# Designing an antibody Fv against a TerB family protein

The target is a TerB family tellurite resistance protein from a Flavobacteriales bacterium. All structures and binding outcomes here are computed, and none has been measured.

Target sequence: MERRDLIKDELERIGKAISQLLANFLALKTNGNIAMAIENTNKQLKEELDIDVELMLTLQQQVFAEYLESKKLTPQHIEILIDYFFETGSSLKDFHQERARIILNKALEMIDFINNNSKTYSFERKGKEDKIRELIRTLKN

Starting design: VH: EVQLQQPGPVLVKPGPSVKISCKASGFTFNNDPTHWVKQSHGKSLEWIGLVASRYGITYYNQQFKGKATLTVDTSSSTAYMDLNSLTSEDSAVYYCTRVGSPDIPSYVWGTGTTVTVSS VL: QIVLTQSPALMAASPGEKVTITCSVSSSSSLNQVHWYQQKSETSPKPWIYGTSNLASGVPVRFSGSGSGTSYSLTISSMEAEDAATYYCQQGNNLPFTFGGGTKLEIK

Co-folded model of the target and the binder:
Amino acid sequence: MERRDLIKDELERIGKAISQLLANFLALKTNGNIAMAIENTNKQLKEELDIDVELMLTLQQQVFAEYLESKKLTPQHIEILIDYFFETGSSLKDFHQERARIILNKALEMIDFINNNSKTYSFERKGKEDKIRELIRTLKN
Amino acid sequence: EVQLQQPGPVLVKPGPSVKISCKASGFTFNNDPTHWVKQSHGKSLEWIGLVASRYGITYYNQQFKGKATLTVDTSSSTAYMDLNSLTSEDSAVYYCTRVGSPDIPSYVWGTGTTVTVSS
Amino acid sequence: QIVLTQSPALMAASPGEKVTITCSVSSSSSLNQVHWYQQKSETSPKPWIYGTSNLASGVPVRFSGSGSGTSYSLTISSMEAEDAATYYCQQGNNLPFTFGGGTKLEIK
Repeated sequence: MERRDLIKDELERIGKAISQLLANFLALKTNGNIAMAIENTNKQLKEELDIDVELMLTLQQQVFAEYLESKKLTPQHIEILIDYFFETGSSLKDFHQERARIILNKALEMIDFINNNSKTYSFERKGKEDKIRELIRTLKN
Repeated sequence: EVQLQQPGPVLVKPGPSVKISCKASGFTFNNDPTHWVKQSHGKSLEWIGLVASRYGITYYNQQFKGKATLTVDTSSSTAYMDLNSLTSEDSAVYYCTRVGSPDIPSYVWGTGTTVTVSS
Repeated sequence: QIVLTQSPALMAASPGEKVTITCSVSSSSSLNQVHWYQQKSETSPKPWIYGTSNLASGVPVRFSGSGSGTSYSLTISSMEAEDAATYYCQQGNNLPFTFGGGTKLEIK
């Protein structure tokens, strides 16, 4: 197997792993305590993929962009993380509004990161951005 | 109210496949995953997996990987489960289920489909 | 995967008796909560108790749930004939979701 094939296989493995963690979160939040579901999923992201969500929530924009680059995640990987942040923020909106706002703003920062680095328009990504911004507006009630 | 309608009993021979539908009504189908559960006669409930159509994601119990395939048609609000390579061990009642309200982990269960695999 | 052990597998109770059904896991699999379902013959399971202690809609107040960690229970303070059914506990802490083996409760 050539080195390029091994790199492609690793990127596909990471994408599948993030997708499986999102599926796990979606199942756990509807069948268990939302806080537990977030804690378990964040722990797995850190242990299995070295993606530290709690750290990400504390990083300023420029340091956050450098963090994402250091993980060598593809735009497709980051899209799945955006979906995860959207789902966790949405789940917390009635229980922990300030934490939900922080999470949702970080999802917007990830969207900006992809837009700045890919220079391509995505109708689906714009739709995600619009949904996230609308949800944030509801938090100021 | 969310209702999950499944077909009635199915009698099939070993070998081929069967596709079971789960039609949702009363709620937005794409907000929560649809889960599938098997209940063999005289046995407990076994979780097969889920489909989350919003994200194009499936998750299977390892015991059912290769046996079951979960799909969704969002335009008709219908989830599907295909069971392949049928044997007598696949004879069971199959349920679909999903959360009836996003704020309460209280599941609505489908009407159930009895599959009988008979030689 | 997490194994839930229900006890007893089968029991009978007279009207008015207190009934307790247990659901346990090994100490290595401590849970935050369990859910309970009631299933009558030839019907779909019904959500009965969620989040260990919250009664589902329409469940009589004679039912209660309790427990933590590795041991959980469903209690009926005063048995009634309509309570005869099979009861299942379920964990939603980890995928795959798993169910207990069931407790068949009969009326004497």

Numbering is sequential along each chain. H: and L: mark the antibody's heavy and light chains, and residues without a prefix belong to the target.

The starting design sits across the target helix running from Ser19 to Asn31. CDR-H2 covers the Ser19 end, with H:Tyr55 reaching Asp83 and Glu87. At the other end, H:Tyr107, L:His35 and L:Gln90 hydrogen-bond to Asn31. Each candidate is made from, and compared with, the working design, the best one so far.

## Around Thr30 and Asn31

Problem: H:Tyr107 hydrogen-bonds to Thr30 and Asn31 and packs against the latter. Could H:Y107N boost predicted affinity?

Solution: No, it likely reduces binding. Asparagine only grazes Thr30, probably being too short to replace the ring and its hydroxyl.

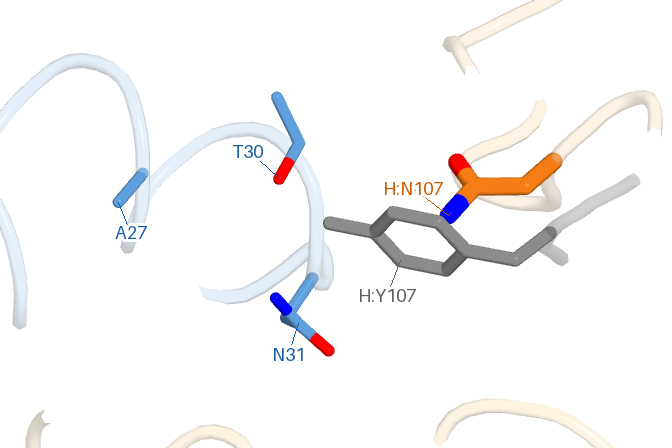
H:Y107N beside Ala27, Thr30 and Asn31, with the old side chain gray, the new one orange and target residues blue. Throughout, dashed lines are the polar contacts of just the one model drawn; some don't hold up in repeat predictions, and the text doesn't count them.

Problem: H:Asp32 brushes Thr30, H:Tyr107 bonds to Thr30 and Asn31, and L:Phe97 rests on Ala27 and Asn31. Should I expect H:D32Q + H:Y107G + L:F97A to boost binding?

Solution: No, expect a steep decline. No reliable bound structure emerges. Removing both aromatic rings plausibly hollows out the surface around Asn31.

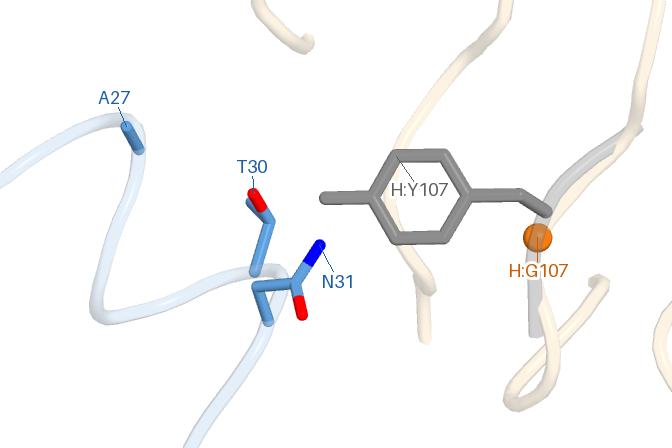
H:Y107G near Ala27, Thr30 and Asn31, overlaid on the earlier design's pose.

Problem: H:Tyr59 lies against Gln20 and Ala23, H:Tyr107 against Asn31, and L:Asn93 against Met36. Could you tell me whether H:Y59H + H:Y107N + L:N93V is likely to hurt the interaction?

Solution: Yes, it likely hurts badly. The model cannot place this candidate with confidence. H:Y107N is unfavorable alone, and the other changes may add to the cost.

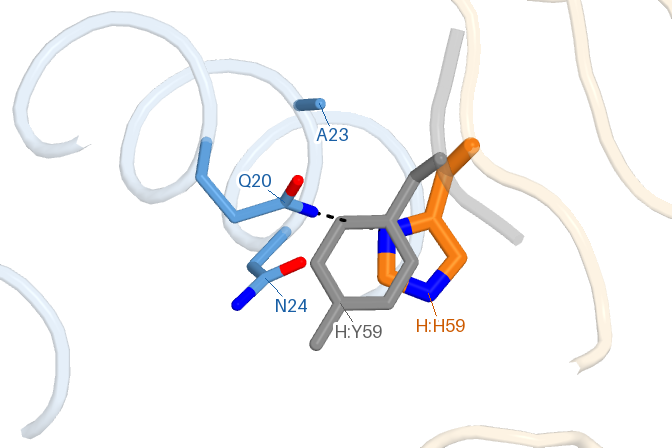
H:Y59H with Gln20, Ala23 and Asn24.

Problem: H:Arg54 skims Phe86 and Glu87, L:Asn93 contacts Met36, and L:Phe97 meets Ala27 and Asn31. Could H:R54K + L:N93Y + L:F97Y strengthen predicted binding?

Solution: No, it likely weakens it greatly, leaving the binding mode uncertain. The added tyrosine bulk may crowd the interface, though no single change can be blamed.

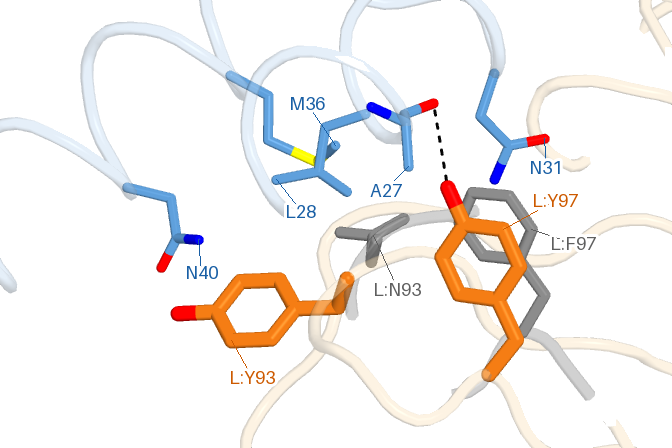
L:F97Y and L:N93Y among Ala27, Leu28, Asn31, Met36 and Asn40.

## From Leu26 to Met36

Problem: H:Pro33, in CDR-H1, rests on Leu26. Should I expect H:P33L to boost binding?

Solution: Yes, a boost is likely. Leucine covers Ala27 as well as Leu26, suggesting that a longer nonpolar side chain better fills this hydrophobic patch. Contacts around Asn31 also rearrange. This becomes the working design.

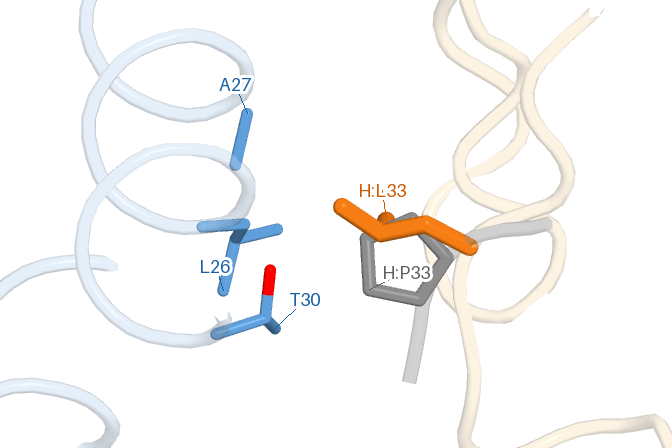
H:P33L next to Leu26, Ala27 and Thr30.

Problem: L:Asn32 hydrogen-bonds to Asn33 and lies against Met36. L:Gly92 lightly touches Leu28 and Asn31, and L:Asn94 grazes Leu28 and Asn40. Is L:N32Q + L:G92L + L:N94Q likely to hurt the interaction?

Solution: No, it is predicted to help. L:Leu92 packs against Asn31 and bonds to it through its own backbone. L:Gln32 keeps only Met36, and L:Gln94 stays peripheral. Closer packing around Asn31 may outweigh several lost hydrogen bonds, but no change is tested alone. All three carry forward.

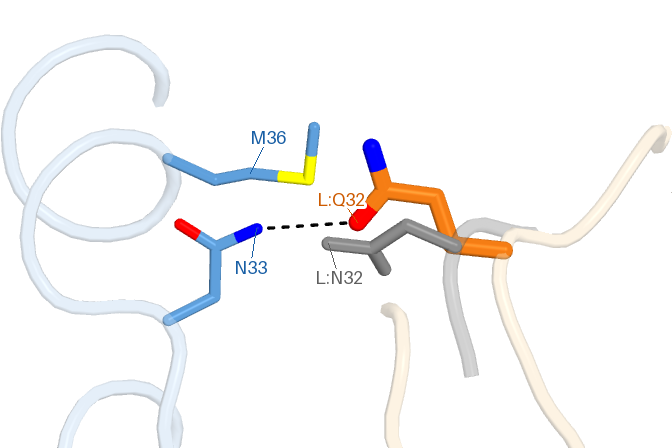
L:N32Q beside Asn33 and Met36.

Problem: H:Ile57 covers Ser19, Leu22 and Ala23. H:Pro105 leans on Asn31, which L:Gln33 only brushes. Could H:I57V + H:P105G + L:Q33N boost predicted affinity?

Solution: Yes, it likely boosts binding greatly. The antibody shifts, with H:Val57 trading Leu22 for Gln20. H:Gly105 makes a backbone-to-backbone hydrogen bond with Thr30, which proline, lacking an amide hydrogen, could not donate. L:Asn33 bonds to the Asn31 backbone, H:Asn31 bonds to the Leu26 backbone, and H:Arg54 gains a salt bridge with Asp83. The smaller residues may together allow a closer fit, and all three enter the working design.

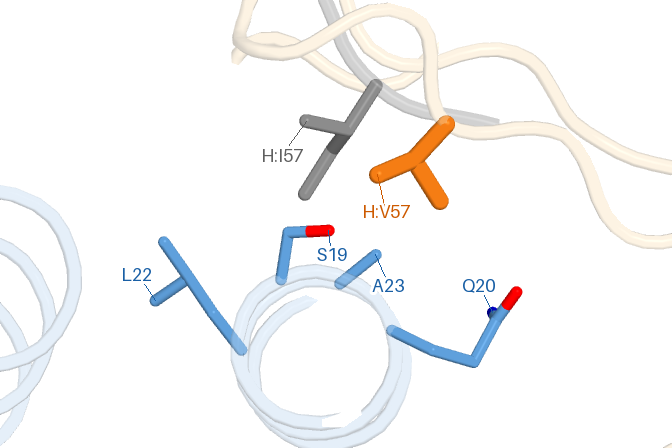
H:I57V with Ser19, Gln20, Leu22 and Ala23.

Problem: H:Tyr107 now packs against Thr30 and hydrogen-bonds to it. Should I expect H:Y107L to boost binding?

Solution: No, expect a decline. Leucine makes no lasting contact, and the salt bridge from H:Asp103 to Lys29 disappears. With both asparagine and leucine falling short, the position seems to need tyrosine's reach and hydroxyl.

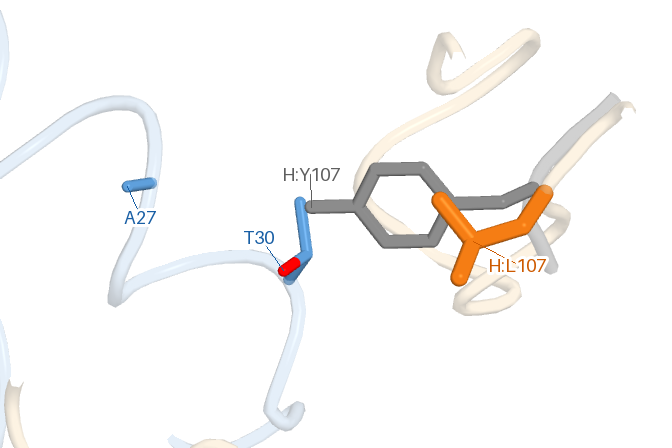
H:Y107L near Ala27 and Thr30.

## The helix face around Ala23

Problem: H:Leu33 covers Ala23, Leu26 and Ala27, H:Val57 meets Ser19, Gln20 and Ala23, and L:Leu95 rests on Asn24. Is H:L33R + H:V57Y + L:L95N likely to hurt the interaction?

Solution: Yes, it likely hurts severely, and no dependable complex is found. A charge on the hydrophobic patch and a large ring in valine's place are both plausible causes.

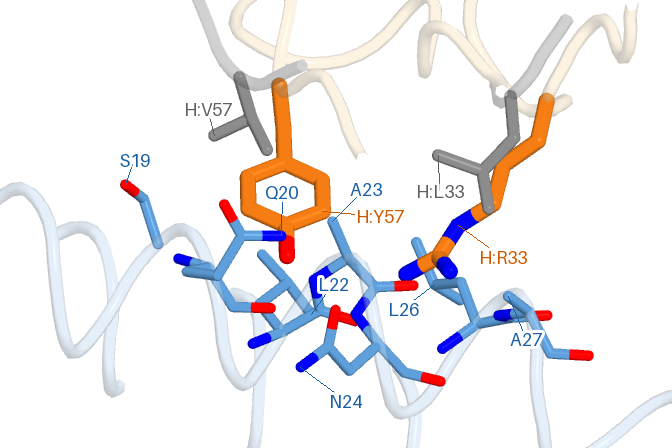
H:L33R and H:V57Y along the helix from Ser19 to Ala27, overlaid on the earlier design's pose.

Problem: H:Val57 sits on Ser19, Gln20 and Ala23, L:Leu92 on Asn31, and L:Leu95 on Asn24. Could H:V57T + L:L92W + L:L95Y raise predicted affinity?

Solution: No, it likely lowers it. H:Thr57 loses Ser19, while L:Trp92 adds Thr30 and L:Tyr95 bonds to Asn24 and reaches Ala27. Elsewhere, the H:Arg54 bridge to Glu87 and the H:Asn31 bond to Leu26 vanish. The larger rings may gain local contacts at the expense of the heavy chain's fit.

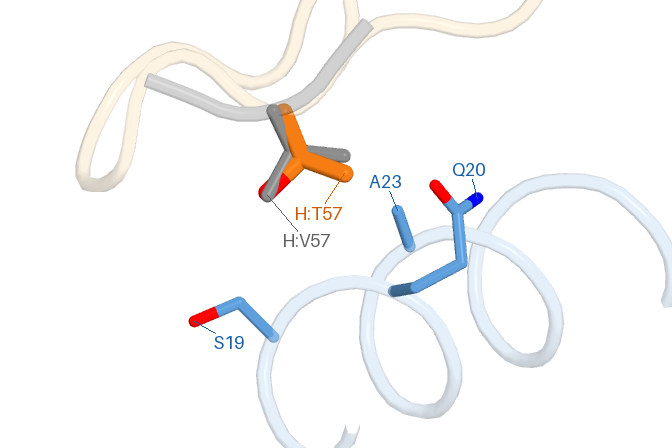
H:V57T beside Ser19, Gln20 and Ala23.

Problem: H:Leu33 fills the Leu26 patch and L:Leu95 touches Asn24. H:Tyr55 packs against Ser19, Ile80 and Asp83, hydrogen-bonding to the last. Should I expect H:L33Q + H:Y55V + L:L95V to boost binding?

Solution: No, expect a sharp drop. The antibody's placement becomes unreliable. Valine cannot supply tyrosine's hydrogen bond, and polar glutamine may suit the patch poorly.

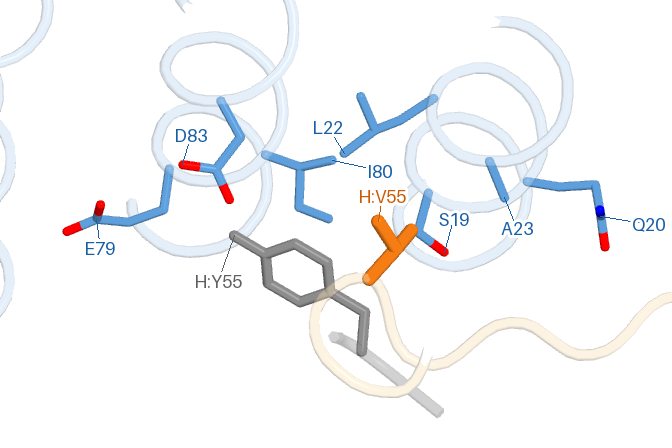
H:Y55V near Ser19, Ile80, Asp83 and their neighbors, overlaid on the earlier design's pose.

Problem: H:Leu33 contacts Ala23, Leu26 and Ala27, H:Ile104 contacts Ile34, and L:Leu95 contacts Asn24. Would you say H:L33K + H:I104T + L:L95Y is likely to hurt the interaction?

Solution: Yes, it likely does great harm, with no trustworthy pose resulting. Burying lysine's charge and making the partner of Ile34 more polar could each contribute.

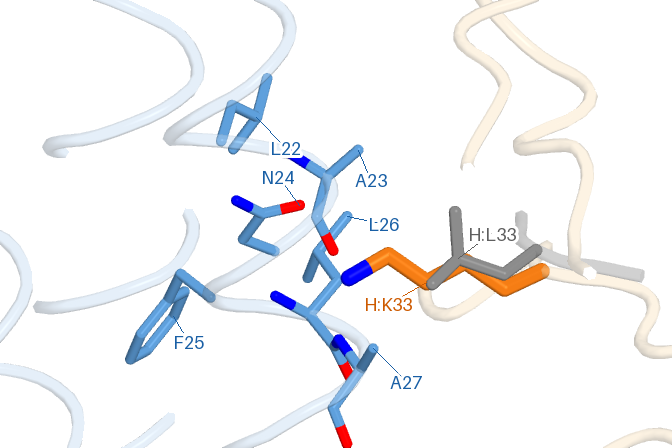
H:L33K against Leu22 through Ala27, overlaid on the earlier design's pose.

## The charged rim and Ala27

Problem: H:Arg54 forms salt bridges with Asp83 and Glu87, H:Ile104 meets Ile34, and L:Phe97 covers Ala27 and Leu28. Could H:R54A + H:I104T + L:F97V boost predicted affinity?

Solution: No, it likely reduces binding greatly. H:Ala54 merely grazes Ser19, and the other new residues hold no stable contact. The antibody slides, moving H:Tyr55 to Gly15 and Lys16, probably because charged and hydrophobic anchors are lost together.

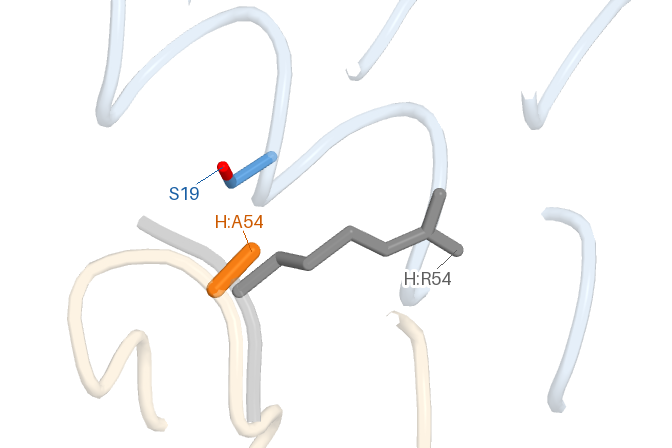
H:R54A near Ser19, with the old binder overlaid on the new pose.

Problem: H:Leu50 only just reaches Ala27. Should I expect H:L50M to boost binding?

Solution: No, expect about the same. Methionine packs against Ala27 and L:Leu95 picks up Leu28, but these contacts bring no clear predicted gain. The working design keeps leucine.

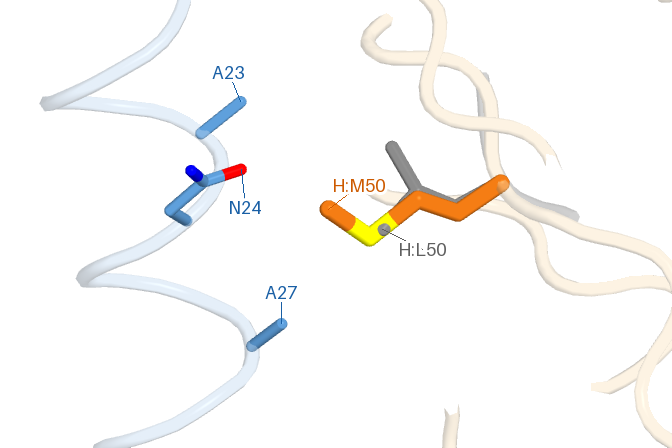
H:L50M with Ala23, Asn24 and Ala27.

Problem: H:Leu33 lies on Ala23, Leu26 and Ala27, H:Tyr55 bonds to Asp83, and H:Tyr107 bonds to Thr30. Is H:L33W + H:Y55H + H:Y107H likely to hurt the interaction?

Solution: Yes, it likely hurts a great deal. The model settles on no convincing arrangement. Tryptophan may overfill the patch, and the histidines may fall short of the tyrosines' partners.

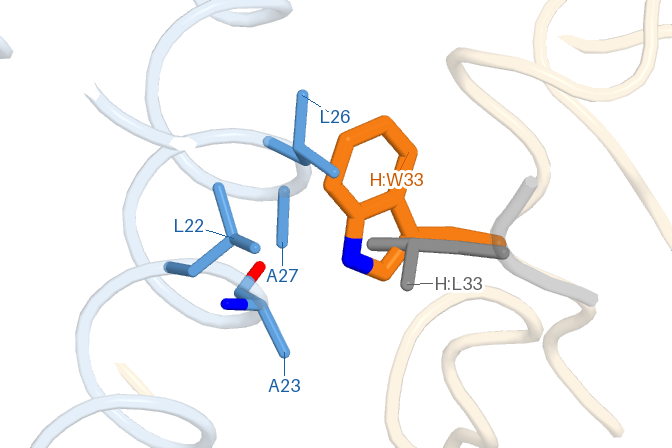
H:L33W near Leu22, Ala23, Leu26 and Ala27, overlaid on the earlier design's pose.

Problem: H:Asp103 pairs with Lys29, H:Tyr107 with Thr30, and L:Leu95 with Asn24. Could H:D103A + H:Y107H + L:L95Y improve predicted binding?

Solution: No, it likely weakens it sharply, and the bound geometry is left in doubt. Alanine cannot form the salt bridge, which may compound the loss of H:Tyr107.

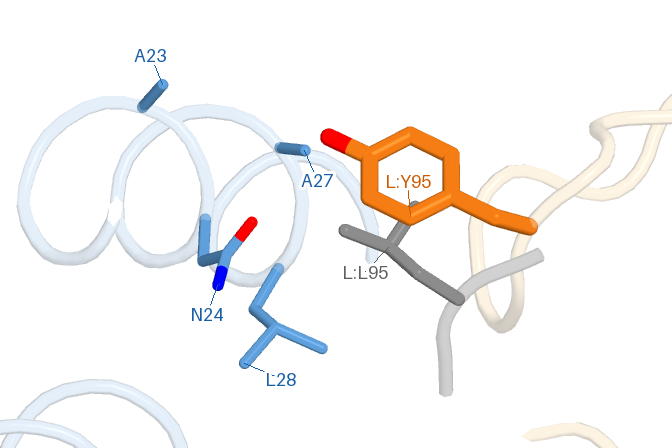
L:L95Y among Ala23, Asn24, Ala27 and Leu28.

## What the target wants

The best design carries H:P33L + H:I57V + H:P105G + L:N32Q + L:Q33N + L:G92L + L:N94Q. It is predicted to bind far better than the start, with a confidently modelled interface.

Final design: VH: EVQLQQPGPVLVKPGPSVKISCKASGFTFNNDLTHWVKQSHGKSLEWIGLVASRYGVTYYNQQFKGKATLTVDTSSSTAYMDLNSLTSEDSAVYYCTRVGSPDIGSYVWGTGTTVTVSS VL: QIVLTQSPALMAASPGEKVTITCSVSSSSSLQNVHWYQQKSETSPKPWIYGTSNLASGVPVRFSGSGSGTSYSLTISSMEAEDAATYYCQQLNQLPFTFGGGTKLEIK

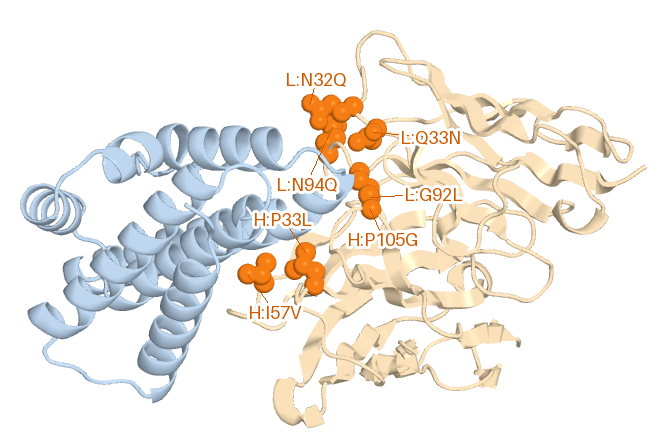
The whole final complex, with the target pale blue, the binder pale orange and side chains that differ from the start as orange spheres.

The predictions favor nonpolar side chains of measured size along the helix: H:Leu33 on Ala23, Leu26 and Ala27, H:Val57 near Ser19, L:Leu95 on Asn24, and L:Phe97 on Ala27 and Leu28. At the helix end, they favor H:Tyr107 and the H:Gly105 backbone bonding to Thr30, with L:Leu92 and the polar L:Asn33, L:His35 and L:Asn93 surrounding Asn31. Around the rim, they favor H:Arg54 and H:Tyr55 facing the acidic Asp83 and Glu87 patch, H:Asp103 opposite Lys29, and H:Ile104 on Ile34.

They disfavor replacing H:Tyr107, which, along with the benefit of H:Leu33, is the best-isolated lesson. Evidence from combined changes also argues against charged, polar or oversized residues at H:33, shrinking L:Phe97, and removing the salt bridges. Extra contacts alone do not guarantee better predicted binding.